# An antibody Fv against a bacterial trans-aconitate 2-methyltransferase

The starting design is an antibody Fv modelled across strands and adjoining loops of a bacterial trans-aconitate 2-methyltransferase. All structures and binding effects described here come from computation, not experiment.

Target sequence: MPIGTFVRSLLGPWERPISDIYRNIFINQADLTHQIHKWVNPEIILELGCGEGALTELLASAYPSSHIIGIDITPRVGRMFQGNLDHVRFEQKSIQEFVAETPQSVDLVVISDVMHHVPWSMHEEFLTYAGKSLKPNGYIVLKDWRKNNSPIHYLCYLLDLYITGDKVKHKTTEQFRDMIYKLFGKQSIILESTVRPWKNNIVFLIKISS

Starting design: VH: QVQLQESGPGLVKPSETLSLTCTVSGFSLSKYSLHWVRQAPGKGLEWLGVIKSDGKTYYNTPFTSRLTISVDTSKNQFSLKLSSVTAADTAVYYCARKAQNAFDHWGQGTLVTVSS VL: EIVLTQSPDFQSVTPKEKVTITCRASQSITDFLHWYQQKPDQSPKLLIKHASTLESGIPSRFSGSGSGTDFTLTINSLEAEDAATYYCQQSFKYPYTFGQGTKLEIK

Structure prediction before any mutation:
Amino acid sequence: MPIGTFVRSLLGPWERPISDIYRNIFINQADLTHQIHKWVNPEIILELGCGEGALTELLASAYPSSHIIGIDITPRVGRMFQGNLDHVRFEQKSIQEFVAETPQSVDLVVISDVMHHVPWSMHEEFLTYAGKSLKPNGYIVLKDWRKNNSPIHYLCYLLDLYITGDKVKHKTTEQFRDMIYKLFGKQSIILESTVRPWKNNIVFLIKISS
Amino acid sequence: QVQLQESGPGLVKPSETLSLTCTVSGFSLSKYSLHWVRQAPGKGLEWLGVIKSDGKTYYNTPFTSRLTISVDTSKNQFSLKLSSVTAADTAVYYCARKAQNAFDHWGQGTLVTVSS
Amino acid sequence: EIVLTQSPDFQSVTPKEKVTITCRASQSITDFLHWYQQKPDQSPKLLIKHASTLESGIPSRFSGSGSGTDFTLTINSLEAEDAATYYCQQSFKYPYTFGQGTKLEIK
């Protein structure tokens, strides 16, 4: 059960800015989904690091004819999903386990707000395995916070730390780009974009060559 | 507790319409698709069709002209109608719920015999 | 339409022995393949979903493997209660299809 009205009343003077952040997180996910829908029309979508299924609901609504597979290592995987389950499934597993069972099996991998929770030393392995899950000419959509000095960046960082309890470190846009080029080549980034309502989130559409 | 229960007449005359109802409980019709599967005596399982949670239907190719699947969400019931039946339509008819891409719950089945 | 072909159609097996049943799809279905057990006069019962995931409440002697076109159901130490007909089923594309079935009997 999410935090109820009683808990919200205890926030006092912080209620409005915190409520605005929660609203903007939902707007952010909706904008991401809308952008992806303009770019690709996949038959099988893997959401890597899907958590409790919030973005998965939006993907399922946008792609009612696609198979959607949400994976995460959390035992709470998909627990809060309220959408249509006709072509959606959730599995508690790592990307390495997924690839071991079903390599080169999906058309699109969506990685949203996951990388800043993964140790930097493991980023390259994580993305490499995401690539190995794709059919030839498949796509990765990588969306995450980028490091910048805006006040919104620091507020979002503090809220994420408060909600998850994790100390996280963010890459700059250039660090993300350099890593992607190293793994998939200089022609792999098809486009870069940001997600509303703030410019603190970067999205890469990455095409994997066979 | 998820439950599915088929009901309807056990005997139908040739050329008439076979009509079955599946009454469901313990889950939300807005989340799950409902399927009909049949099994002729001594034979394997045959998928007939689905009504998806959004109300859209798909029917197996041999049945597209004869089969109608519908749902009444206010009564937690979904129905099968198969017109112009012959002896070849004699079978046990099952309703099933699809969850996570698999049929995780089935009704007990009801035998329908097509005979004059 | 995706055709599923099971092998063997029939097998008579001694208790405690290992049983292997295969299912071959006419085109790739990734891991959208499920296994059901049906005892006489009973409804089918889900055993394995997504090729290898054991359904809750199913004994651990049952296991599944495969992806793409070739799938296997294994019963590692056959029990008398496992005498039944086994079906594979694909959920990749409509129309959904079942294999023709594999009947297991106890010697």

Numbering is sequential along each chain. Antibody residues are labelled heavy or light, and unlabelled residues belong to the target.

The heavy chain covers the target loop around Leu85 and Asp86, with heavy Gln100 reaching Arg89 and Phe90. Light Phe32 and Phe92 rest against the target's His67, while light Asp31 and light Lys93 form salt bridges with Arg89 and Glu43, respectively. Each design is made from, and compared with, the best so far, called the baseline.

## 1. Heavy 31 and 98

Mutating heavy lysine 31 to arginine and heavy lysine 98 to leucine is predicted to boost binding. Heavy Arg31 trades packing against Gln82 and Leu85 for a hydrogen bond to the Phe81 backbone, a natural partner for its guanidinium group. Heavy Leu98 gives up lysine's bond to the Asp86 backbone. Either mutation could be responsible, and both enter the baseline.

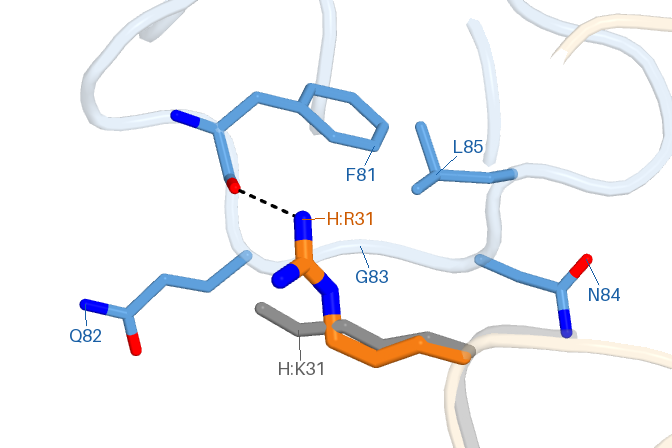
Heavy lysine 31 (gray) to arginine (orange), beside target residues Phe81 through Leu85 (blue). Dashes in these pictures mark polar contacts in a single prediction; a bond that most other predictions lack is treated as absent in the text.

## 2. Heavy 32 and light 32

Changing heavy tyrosine 32 to lysine and light phenylalanine 32 to asparagine is predicted to be severely damaging. The original rings lie against Leu85 and His67, respectively, and polar replacements may cover these surfaces poorly. No reliable pose emerges to check this, and the baseline stays.

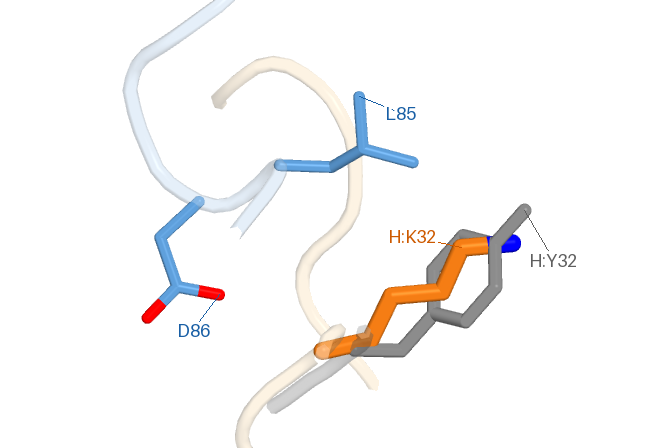
Heavy tyrosine 32 to lysine, near Leu85 and Asp86.

## 3. Heavy 31 and 101

Heavy arginine 31 to lysine, with heavy asparagine 101 to glycine, is predicted to be neutral. Hydrogen bonds to Phe81, Arg89 and Phe90 disappear, but heavy Gly101 gains a backbone bond with Asp86, and heavy Lys52 a salt bridge to it. These changes may cancel, and neither mutation is kept.

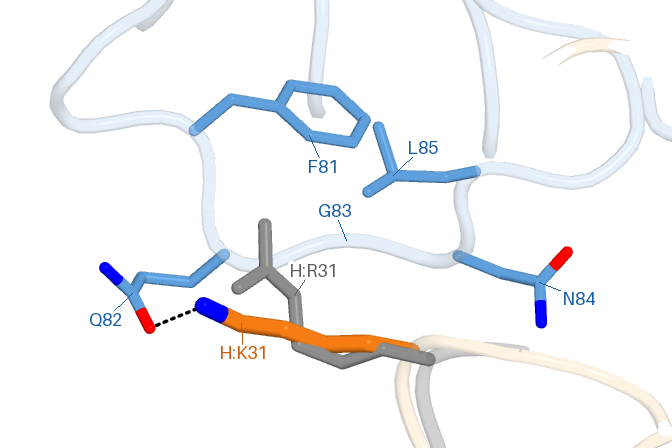
Heavy arginine 31 to lysine, beside Phe81 through Leu85.

## 4. Heavy 31 and 98, light 32 and 91

Together, heavy arginine 31 to lysine, heavy leucine 98 to isoleucine, light phenylalanine 32 to glutamate and light serine 91 to arginine are predicted to diminish binding sharply. Replacing a ring and a small side chain with charges near His67 may be costly, but the pose is too uncertain to say. All are discarded.

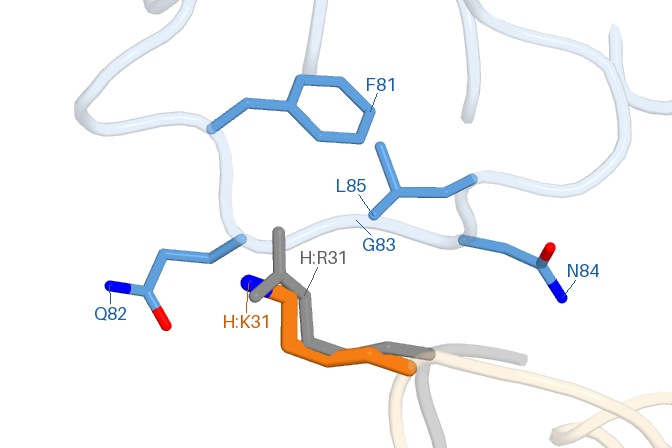
Heavy arginine 31 to lysine, with Phe81, Gln82 and Leu85 nearby.

## 5. Heavy 101 and light 92

Mutating heavy asparagine 101 to glutamine and light phenylalanine 92 to leucine is predicted to be advantageous. Where asparagine only grazes the target, heavy Gln101 lies against His87 and Arg89 and hydrogen-bonds to Arg89 and the backbones of Asp86 and His87. Its extra methylene plausibly supplies the reach. Light Leu92 loses packing against His67 but retains its backbone bond there and its contact with Ile44. Both mutations join the baseline.

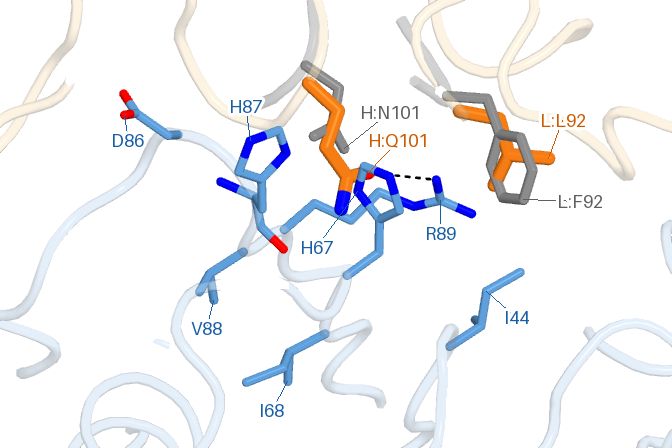
Heavy asparagine 101 to glutamine and light phenylalanine 92 to leucine, with Ile44, His67, His87 and Arg89.

## 6. Heavy 31, 32 and 52, light 50

A design combining heavy arginine 31 to methionine, heavy tyrosine 32 to valine, heavy lysine 52 to histidine and light histidine 50 to tyrosine is predicted to be very harmful. Methionine cannot reproduce arginine's hydrogen bonds to the Phe81 and Gly83 backbones, and valine loses tyrosine's contact with Leu85. Heavy His52 bonds to Asp86 instead of His87, while light Tyr50 stays against Arg89. A looser hold on the loop may explain the result, and the baseline stands.

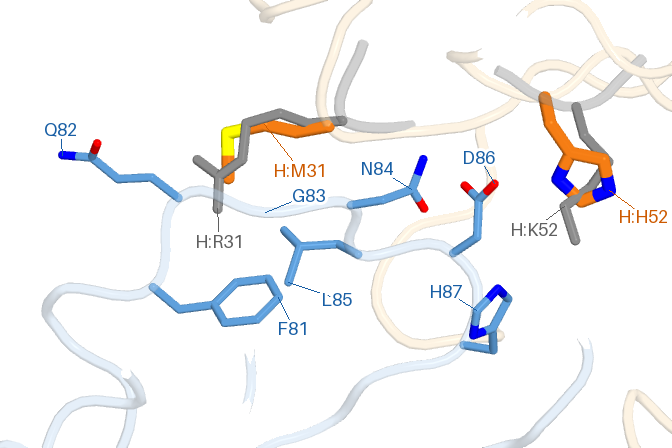
Heavy arginine 31 to methionine and heavy lysine 52 to histidine, along Phe81 through His87.

## 7. Heavy 52 and 99

Heavy lysine 52 to arginine, with heavy alanine 99 to serine, is predicted to be tolerated, without clear gain. Heavy Arg52 adds a salt bridge with Asp86 and a bond to the Pro64 backbone, while heavy Ser99, like alanine, only brushes Leu85. Extra polar contacts may merely repay the cost of shedding water. The pair is not adopted.

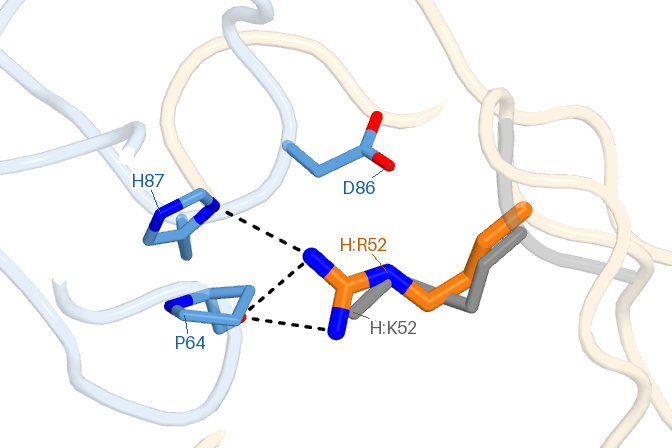
Heavy lysine 52 to arginine, near Pro64, Asp86 and His87.

## 8. Heavy 31 and 100

Shortening heavy arginine 31 to serine and heavy glutamine 100 to alanine is predicted to be deleterious. Both keep their main-chain bonds with Leu85, but those to the Phe81, Gly83 and Phe90 backbones vanish, presumably for lack of reach. The baseline keeps the longer residues.

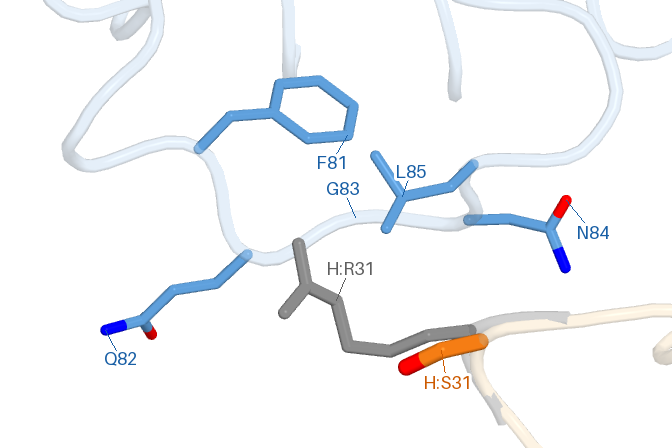
Heavy arginine 31 to serine, beside Phe81 through Leu85.

## 9. Heavy 31 and light 92

Changing heavy arginine 31 to histidine and light leucine 92 to tyrosine is predicted to diminish binding. Histidine bonds to the backbone of Gln82 in place of Phe81 and Gly83. Tyrosine keeps leucine's contacts and adds a hydrogen bond to Glu43, apparently too little to compensate. Neither is retained.

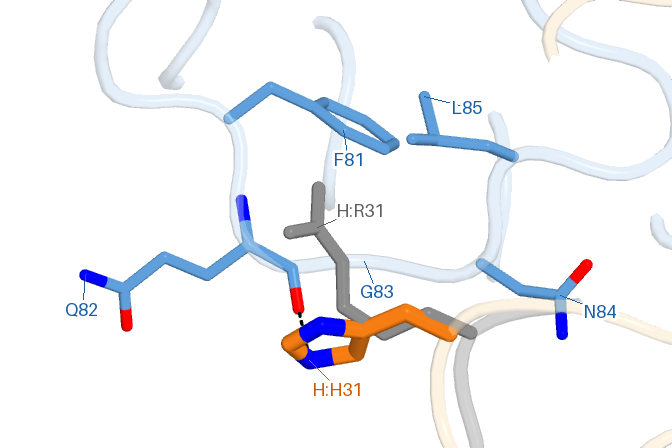
Heavy arginine 31 to histidine, near Phe81, Gln82 and Gly83.

## 10. Heavy 52 and light 52

Heavy lysine 52 to arginine, now with light serine 52 to threonine, is predicted to be neutral. Arginine again reaches Pro64 and Asp86, and threonine, like serine, scarcely meets Glu101. The salt bridge again seems insufficient for a gain, and the baseline is unchanged.

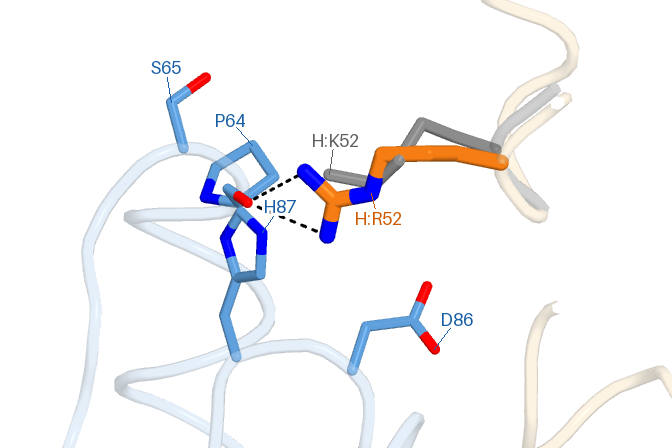
Heavy lysine 52 to arginine, with Pro64, Ser65, Asp86 and His87.

## 11. Heavy 33 and 100, light 50 and 94

Mutating heavy serine 33 to isoleucine, heavy glutamine 100 to aspartate, light histidine 50 to glycine and light tyrosine 94 to arginine is predicted to be strongly deleterious. The heavy positions lose hydrogen bonds to Leu85, Asp86 and Phe90, and the light positions let go of Arg89 and His87. The new aspartate touches Arg89 without forming a salt bridge. No single loss can be blamed, and the design is dropped.

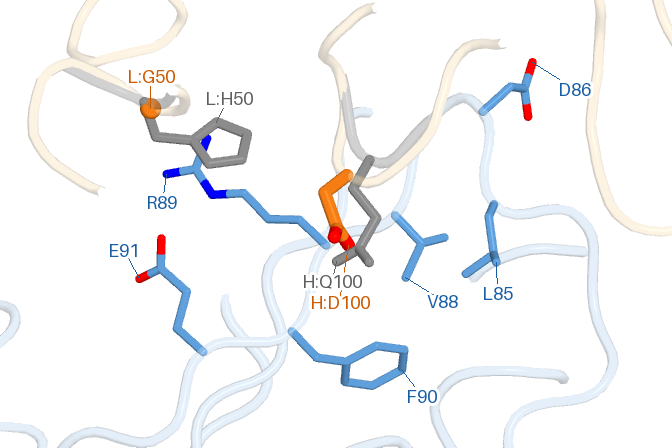
Heavy glutamine 100 to aspartate and light histidine 50 to glycine, with Leu85, Arg89 and Phe90.

## 12. Heavy 31 and 101

Heavy arginine 31 to aspartate, with heavy glutamine 101 to asparagine, is predicted to be harmful. Aspartate's carboxylate cannot donate hydrogen bonds, and those to Phe81 and Gly83 are lost. The shorter amide bonds to His67 and His87 but no longer engages Arg89. Either loss could matter, and the baseline holds.

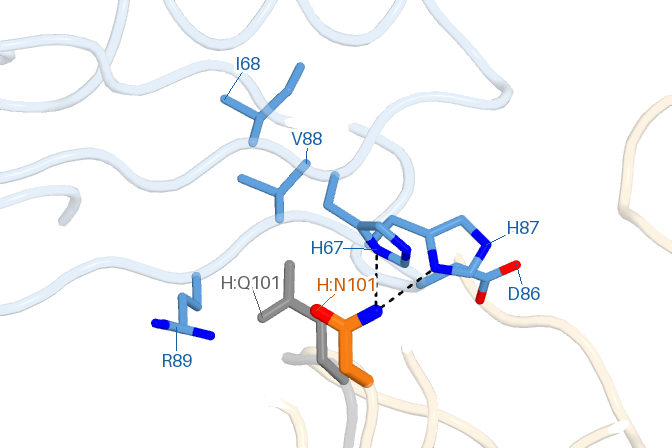
Heavy glutamine 101 to asparagine, among His67, His87 and Arg89.

## 13. Light 32 and 92

Changing light phenylalanine 32 to tyrosine and light leucine 92 to valine is predicted to diminish binding greatly. Both residues still meet His67, but both lose Ile44, and heavy-chain bonds to Arg89 and Phe90 also break. Nonpolar packing at Ile44 may therefore help seat the whole Fv. These conservative mutations are rejected.

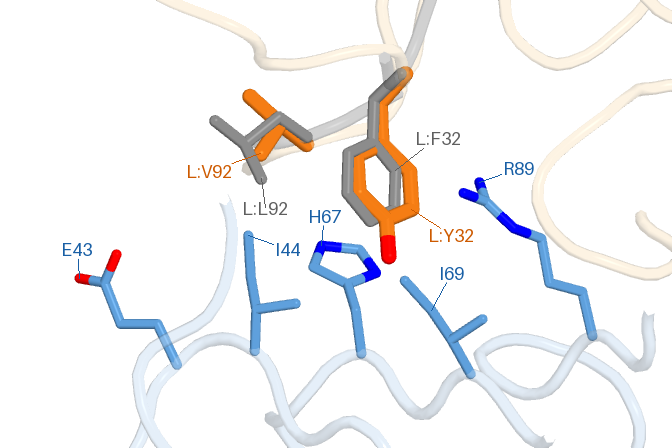
Light phenylalanine 32 to tyrosine and light leucine 92 to valine, near Ile44 and His67.

## 14. Heavy 52, 53, 99 and 102

In the heavy chain, combining lysine 52 to arginine, serine 53 to glycine, alanine 99 to serine and alanine 102 to valine is predicted to be beneficial. Arginine engages Pro64 and Asp86, glycine gives up a bond to Asn84, serine skims Leu85, and valine makes no lasting target contact. Elsewhere, heavy Arg31 and heavy Gln101 gain bonds to the Gln82 and Ile68 backbones, respectively.

The arginine and serine together are neutral in design 7, so glycine or valine probably contributes, perhaps by adjusting loop shape. Their own contacts do not explain the gain. All four enter the baseline.

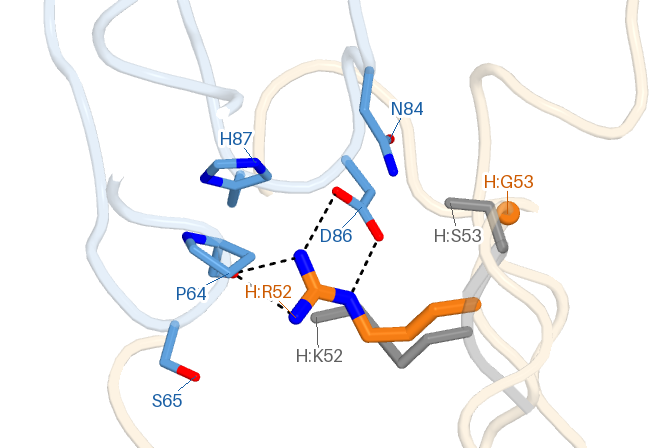
Heavy lysine 52 to arginine and heavy serine 53 to glycine, with Pro64, Asn84 and Asp86.

## 15. Heavy 31, 52, 99 and 101

Returning heavy arginine 31 to lysine, heavy arginine 52 to lysine, heavy serine 99 to alanine and heavy glutamine 101 to asparagine is predicted to be damaging. Charge is preserved, yet the Asp86 salt bridge goes, as do these residues' bonds to Phe81 through Gly83, Pro64, Ile68 and Arg89. Length and donor geometry appear to matter beyond charge. The baseline remains.

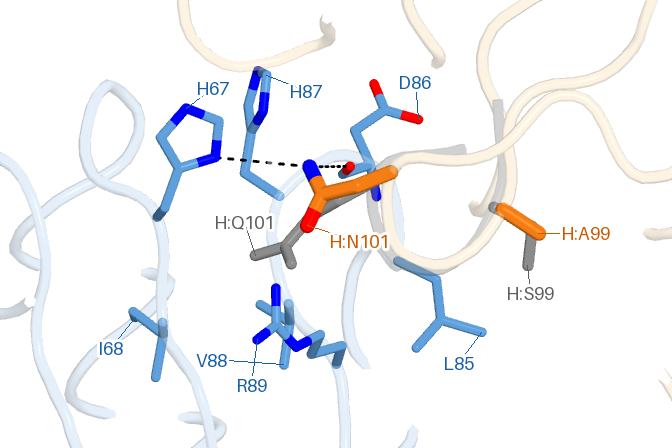
Heavy glutamine 101 to asparagine and heavy serine 99 to alanine, near His67, Ile68 and Leu85 through Arg89.

## 16. Heavy 33, 52, 101 and 102

The heavy-chain set of serine 33 to glycine, arginine 52 to lysine, glutamine 101 to leucine and valine 102 to alanine is predicted to be highly harmful. Leucine fits against His67 and His87 but makes none of glutamine's hydrogen bonds, a likely cost at this polar site. Lysine loses the Asp86 salt bridge, glycine bonds to Asp86 through its backbone, and alanine has no stable target contact. None is kept.

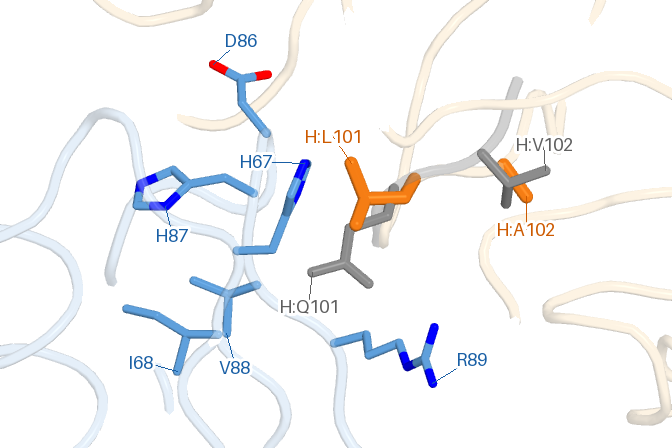
Heavy glutamine 101 to leucine and heavy valine 102 to alanine, with His67, His87 and Arg89.

## 17. Heavy 98 and 101

Mutating heavy leucine 98 to tyrosine and heavy glutamine 101 to tyrosine is predicted to diminish binding. Heavy Tyr98 stays against Asp86. Heavy Tyr101 packs more broadly and bonds to His67, but forfeits bonds to Ile68, Asp86 and Arg89. Bulk seems a poor substitute for these, and the baseline stays.

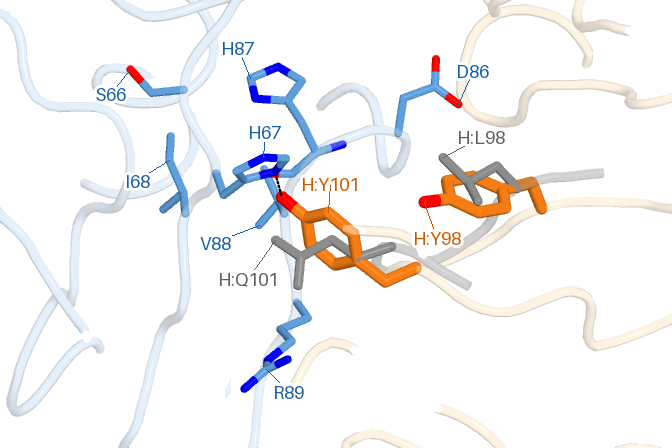
Heavy glutamine 101 to tyrosine and heavy leucine 98 to tyrosine, near His67 and Asp86 through Arg89.

## What the target wants from a binder

Design 14 is the best overall, with a confidently modelled interface and much better predicted binding than the start. It carries the mutations of designs 1, 5 and 14.

Final design: VH: QVQLQESGPGLVKPSETLSLTCTVSGFSLSRYSLHWVRQAPGKGLEWLGVIRGDGKTYYNTPFTSRLTISVDTSKNQFSLKLSSVTAADTAVYYCARLSQQVFDHWGQGTLVTVSS VL: EIVLTQSPDFQSVTPKEKVTITCRASQSITDFLHWYQQKPDQSPKLLIKHASTLESGIPSRFSGSGSGTDFTLTINSLEAEDAATYYCQQSLKYPYTFGQGTKLEIK

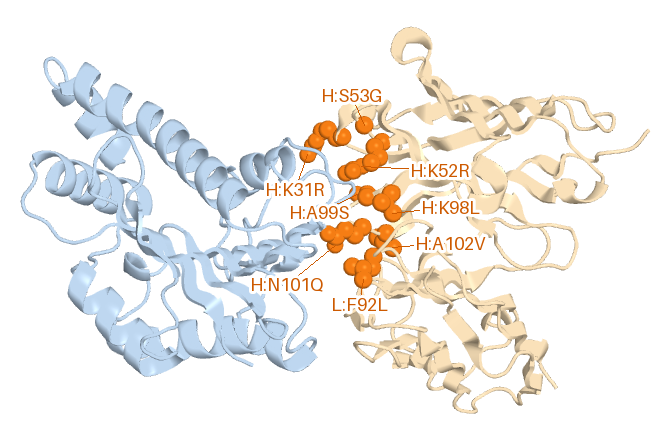
The final complex, with the target pale blue, the binder pale orange and side chains that differ from the start as orange spheres.

The predictions favor long hydrogen-bonding side chains that reach exposed target backbone: arginine at heavy 31 for Phe81 through Gly83, and glutamines at heavy 100 and 101 for the stretch from Leu85 to Phe90. They also favor nonpolar packing, with light Phe32 and light Leu92 on Ile44 and heavy Tyr32 on Leu85. Heavy Arg52 complements Asp86, but accompanies a gain only alongside heavy Gly53 and heavy Val102.

Because mutations always come in groups, these preferences are inferences, and lysine at heavy 31 is tolerated in one pairing. On balance, the predictions disfavor short or acidic residues at heavy 31, leucine or tyrosine at heavy 101, and added polarity at light 32 or reduced reach at light 92, where the binder meets Ile44 and His67.